# Fitting an antibody to an SCP2 domain

How does an antibody grip a surface where aromatic rings lie among charged side chains and exposed backbone? Rings offer broad faces to pack against, but polar groups buried alongside them need partners to replace the water they lose. This site on an SCP2 domain-containing protein from Actinomadura poses both problems at once.

Target sequence: MSAAVSDAHHLTGDLLDRAIVLLEADPQRDRWRSARIGLSETPGPDLLLVVDRGTVRRAGDGQDGADLKQIRIVGTADEWKPILAGLHGGLHRAWRYHLLRFEGDSVALLDLWKTIWRLGDALADAYRRN

Starting antibody Fv: VH: QVQLQESGPGLVAPSQSLSITCTVSGFPLKDYFINWVRQPPGKGLEWLGMILDKGRTYYNSALKSRLSISKDNSKSQVFLKMNSLHTDDTARYYCAREGHYDGLYWGQGTTVTVSS VL: DIVLTQSPASLSASVGETVTITCRASGNVFIFLAWYQQKQGKSPQLLVYYSDWLADGVPSRFSGSGSGTQYSLKINSLQPDDFGSYYCQHDYDDQWTFGGGTKLEIK

The antibody's heavy and light chain residues are marked HC and LC, and numbered sequentially along each chain. All structures and binding outcomes here are computational predictions, with no assay behind them. Each variant is built on the best design so far and compared with it.

## Charged contacts and LC CDR3

What happens with arginine in place of HC Tyr101 and isoleucine in place of LC Asp52? The tyrosine, in CDR3, packs against target Trp117, while the aspartate, in CDR2, forms a salt bridge with target Lys114.

Prediction: The pair is computed to be favorable, and both mutations are kept. The antibody shifts, and HC Arg101 forms salt bridges with target Asp121 and Asp125, despite the like charge of target Arg128 nearby. LC Ile52 makes no lasting contact. The new charge pairing is a plausible cause, though neither mutation is tested alone.

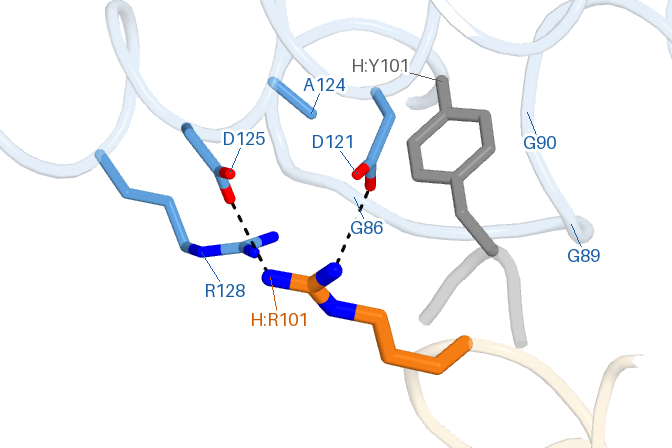
Arginine in place of HC Tyr101 near target Asp121, Asp125 and Arg128, with the old side chain gray, the new one orange and the target blue. Here and below, any dashes link polar atoms that lie close in one sampled model; some don't hold up in repeat predictions, and the text doesn't count them.

What about threonine in place of LC Asp94, a CDR3 residue that only grazes target Tyr97?

Prediction: This mutation is computed to be favorable and joins the best design so far. Threonine packs against Tyr97, probably because a neutral side chain with a methyl group sits more easily beside a ring than a carboxylate does.

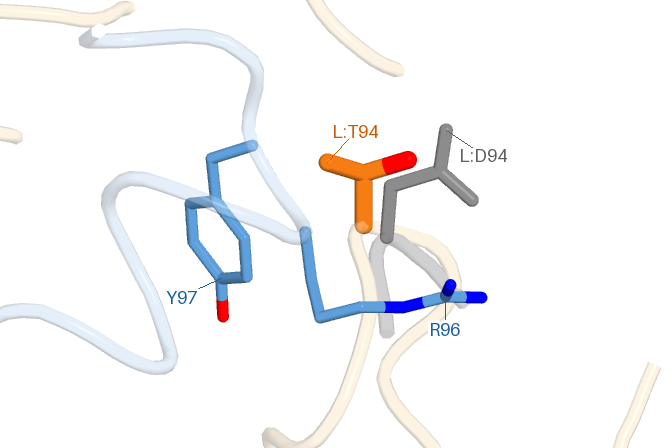
Threonine in place of LC Asp94, with target Arg96 and Tyr97.

## Around target His88, Tyr97 and the tryptophans

Suppose we put leucine in place of HC Asp53 and phenylalanine in place of LC Ile31. The aspartate, in CDR2, packs and hydrogen-bonds with target His88, and the isoleucine, in CDR1, rests on target Trp113 and Trp117. How does the variant fare?

Prediction: It is computed to be strongly unfavorable, and no reliable binding arrangement emerges. Leucine cannot supply the hydrogen bond, and phenylalanine may fit poorly against the tryptophans, but their effects cannot be separated.

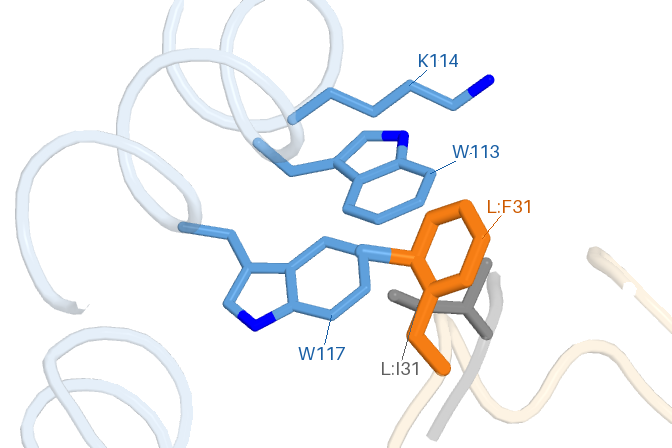
Phenylalanine in place of LC Ile31, with target Trp113, Lys114 and Trp117.

What follows from leucine in place of LC Trp96, whose side chain in CDR3 hydrogen-bonds to target Tyr97?

Prediction: The exchange is computed to be unfavorable. Leucine hardly reaches Tyr97, although HC Leu52 and Tyr58 now pack on that ring. The likely cost is the loss of the indole's reach and its hydrogen-bond donor.

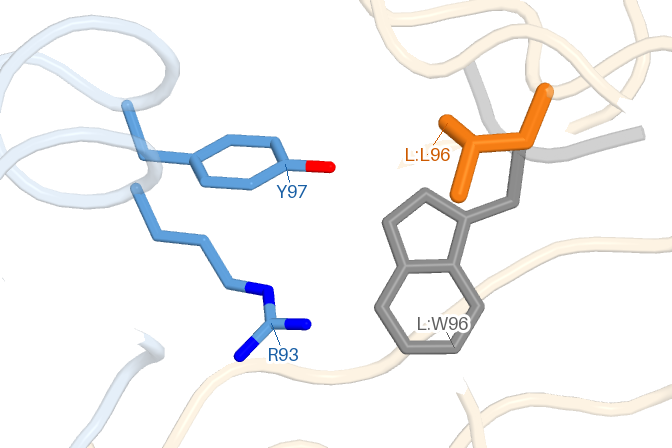
Leucine in place of LC Trp96, with target Arg93 and Tyr97.

Now consider lysine in place of both HC Arg101, which pairs with target Asp121, and LC Ile31, which lies against target Trp113 and Trp117. What should we expect?

Prediction: Together they are computed to be highly unfavorable, leaving the antibody's placement uncertain. Lysine keeps the charge at HC position 101 but lacks arginine's broad hydrogen-bonding tip, and at LC position 31 it brings charge into a nonpolar contact. Either could be responsible.

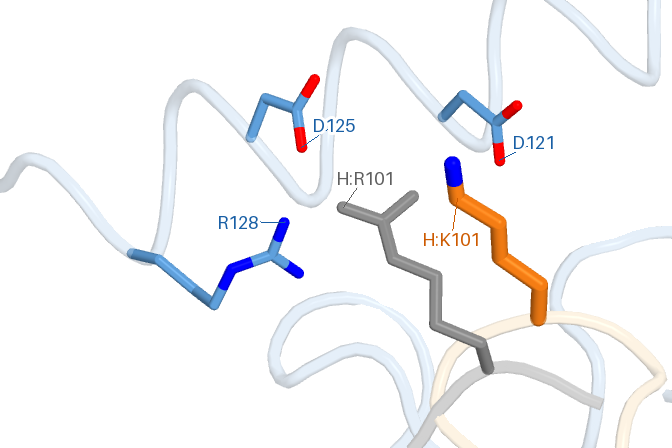
Lysine in place of HC Arg101, with target Asp121, Asp125 and Arg128.

## The aromatic residues of LC CDR1 and CDR3

What if we combine phenylalanine in place of LC Ile31 with threonine in place of LC Tyr92? The isoleucine contacts target Trp113 and Trp117, and the tyrosine packs and hydrogen-bonds with target Arg96.

Prediction: The combination is computed to be unfavorable. LC Phe31 finds no steady partner, and LC Thr92 holds Arg96 only through a backbone hydrogen bond. The salt bridge from HC Glu98 to target Arg93 also disappears. Packing is lost at both mutated sites, so either may contribute.

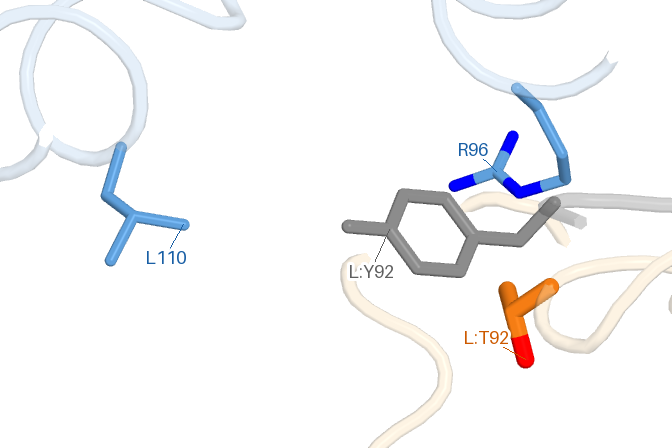
Threonine in place of LC Tyr92, with target Arg96 and Leu110.

And arginine in place of LC Tyr92 alone, again replacing the ring that lies on target Arg96?

Prediction: This too is computed to be unfavorable. A backbone hydrogen bond to Arg96 is all the position offers, and LC Asp91 loses its backbone bond to target Tyr97. An aromatic face probably suits the target's arginine better than another positive charge.

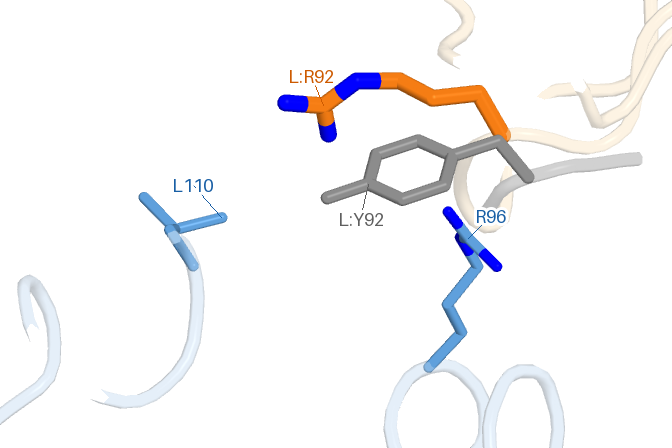
Arginine in place of LC Tyr92, with target Arg96 and Leu110.

What does serine in place of LC Phe30 do, given that this CDR1 ring packs on target Trp113?

Prediction: The effect is computed to be strongly unfavorable. Serine scarcely meets Trp113, and the backbone bond from LC Asp91 to target Tyr97 is again lost. A small polar side chain seems unable to cover the tryptophan.

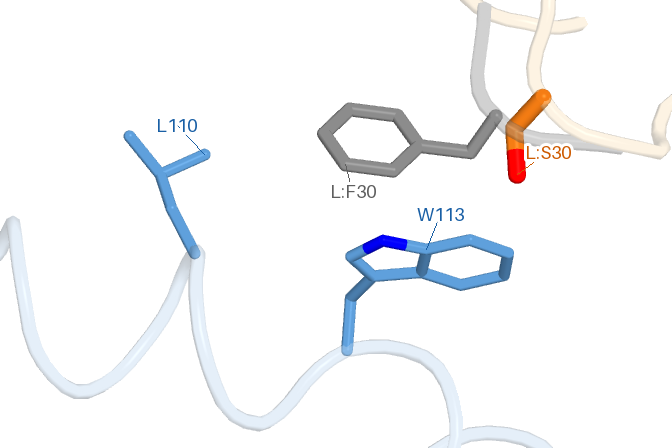
Serine in place of LC Phe30, with target Leu110 and Trp113.

## The HC surface facing target Tyr97

Take tryptophan in place of HC Tyr58, with leucine in place of LC Ile31. The tyrosine, in CDR2, hydrogen-bonds to the backbone of target Tyr97, and the isoleucine sits on target Trp113 and Trp117. Which way does this go?

Prediction: These mutations are computed to be very unfavorable. HC Trp58 packs on Tyr97 without the hydrogen bond, while LC Leu31 loses steady contact and neighboring LC Phe30 leaves Trp113 for target Leu110. Isoleucine's branched shape may matter, but its role is not isolated.

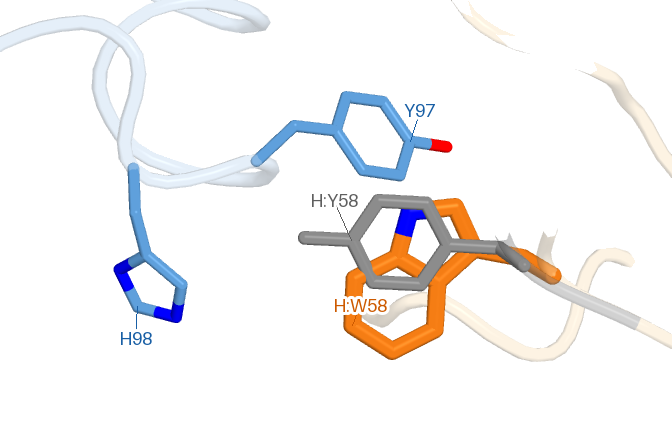
Tryptophan in place of HC Tyr58, with target Tyr97 and His98.

What is the effect of glycine in place of HC Phe33, a CDR1 residue touching target His88, Tyr97 and Leu99?

Prediction: This single mutation is computed to be strongly unfavorable, with no dependable model of the complex. Removing the ring presumably leaves a gap among those residues, and glycine may also loosen the loop.

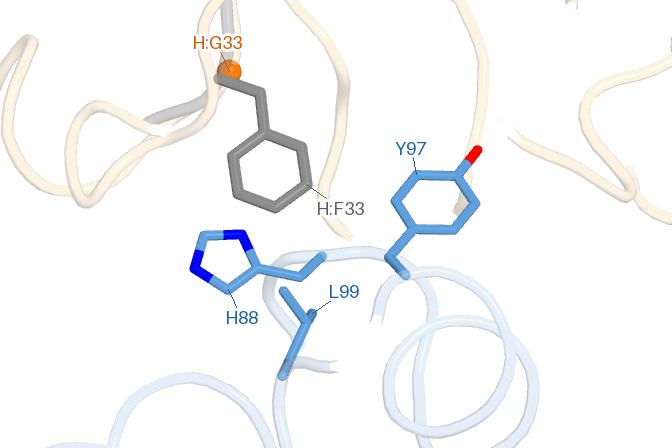
Glycine in place of HC Phe33, overlaid on the earlier design's pose, with target His88, Tyr97 and Leu99.

How about aspartate in place of HC Phe33, together with phenylalanine in place of HC Leu52? The original ring meets target His88, Tyr97 and Leu99, whereas the CDR2 leucine just brushes Leu99.

Prediction: The variant is computed to be severely unfavorable and has no well-defined placement. Aspartate is probably a poor match for this largely nonpolar patch, and a ring in the neighboring loop does not rescue the design.

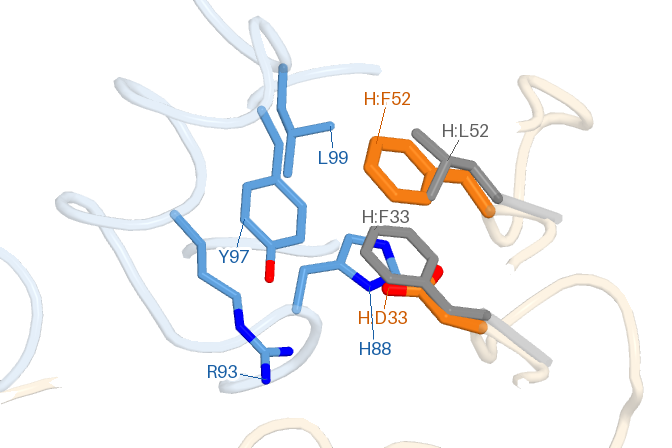
Aspartate in place of HC Phe33 and phenylalanine in place of HC Leu52, overlaid on the earlier pose, with target His88, Arg93, Tyr97 and Leu99.

What results from glycine in place of HC Phe33 plus leucine in place of LC Trp96? Both original residues engage target Tyr97, by packing and hydrogen bonding respectively.

Prediction: A strongly unfavorable result is computed, again without a trustworthy arrangement. That agrees with each mutation's separate effect, since Tyr97 would lose a partner on both chains.

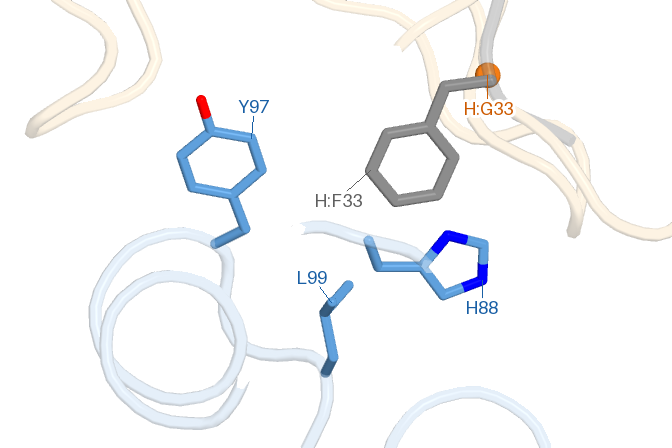
Glycine in place of HC Phe33, overlaid on the earlier pose, with target His88, Tyr97 and Leu99.

## Near target Arg96 and the Gly86 loop

What do we get with lysine in place of LC Trp53 and tryptophan in place of LC Tyr92? The CDR2 tryptophan has no persistent target contact at this stage, while the tyrosine packs and hydrogen-bonds with target Arg96.

Prediction: The pair is computed to be favorable, and this variant becomes the best design so far. LC Lys53 likewise stays clear of the target. LC Trp92 lacks the hydrogen bond but packs on both target Trp95 and Arg96. Wider aromatic coverage would fit the earlier results with threonine and arginine, though the lysine may also contribute.

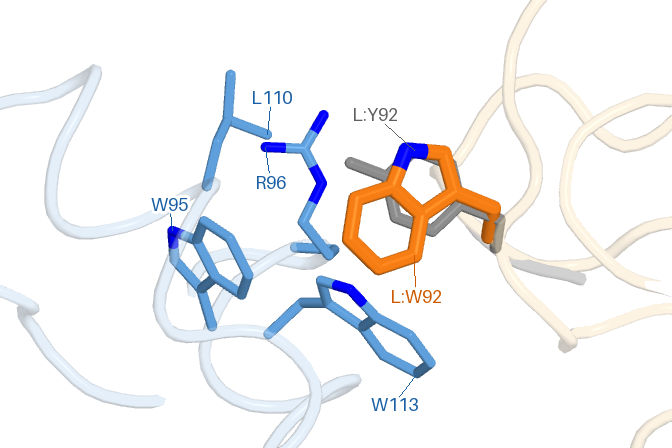
Tryptophan in place of LC Tyr92, with target Trp95, Arg96, Leu110 and Trp113.

What about glycine in place of HC Phe33 alongside tyrosine in place of HC His100? The phenylalanine packs on target His88, Tyr97 and Leu99, and the CDR3 histidine hydrogen-bonds to the backbone of target Gly86 and Gly89.

Prediction: Overall, the change is computed to be unfavorable. HC Gly33 makes only glancing contact with His88. HC Tyr100 gives up the backbone bonds, but packs on target Ala85, Gly86 and Arg128 and hydrogen-bonds to that arginine. The missing ring at position 33 is the likely liability, and the tyrosine's own effect remains unknown.

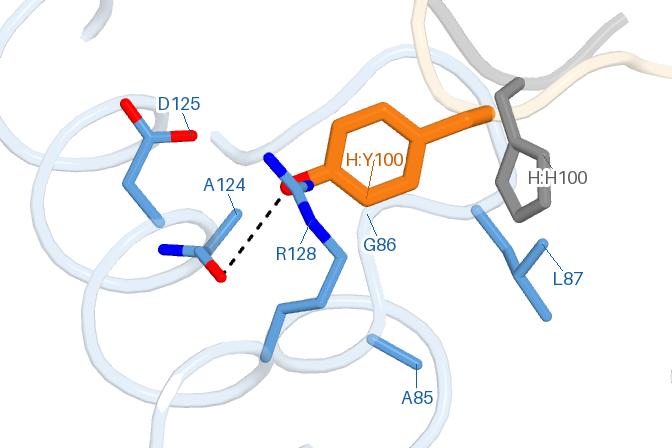
Tyrosine in place of HC His100, with target Ala85, Gly86, Leu87 and Arg128.

## What the target asks of a binder

The best design overall carries HC Arg101 with LC Ile52, Lys53, Trp92 and Thr94. Its interface is modelled with confidence, and its predicted binding is far more favorable than that of the starting antibody.

Final sequence: VH: QVQLQESGPGLVAPSQSLSITCTVSGFPLKDYFINWVRQPPGKGLEWLGMILDKGRTYYNSALKSRLSISKDNSKSQVFLKMNSLHTDDTARYYCAREGHRDGLYWGQGTTVTVSS VL: DIVLTQSPASLSASVGETVTITCRASGNVFIFLAWYQQKQGKSPQLLVYYSIKLADGVPSRFSGSGSGTQYSLKINSLQPDDFGSYYCQHDWDTQWTFGGGTKLEIK

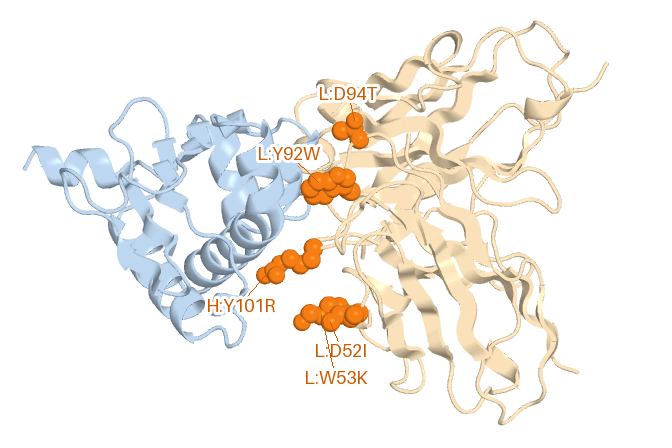
The final complex, with the target pale blue, the antibody pale orange and the mutated side chains as orange spheres.

The predictions favor aromatic packing with well-placed polar contacts. Single mutations give the clearest evidence: HC position 33 wants a ring against target His88, Tyr97 and Leu99, and LC position 30 wants one on target Trp113. Target Tyr97 is best served by tryptophan at LC position 96 and neutral threonine at LC position 94. LC position 92 prefers an aromatic side chain over target Arg96, with tryptophan also reaching target Trp95.

Paired mutations support, less directly, arginine at HC position 101 facing target Asp121 and Asp125, and isoleucine at LC position 31 against target Trp113 and Trp117. They also suggest keeping the hydrogen bonds from HC Asp53 to target His88 and from HC Tyr58 to the target backbone.

The computed outcomes argue against shrinking the contacting rings, placing positive charge opposite target Arg96, and assuming that one hydrophobic side chain can stand in for another.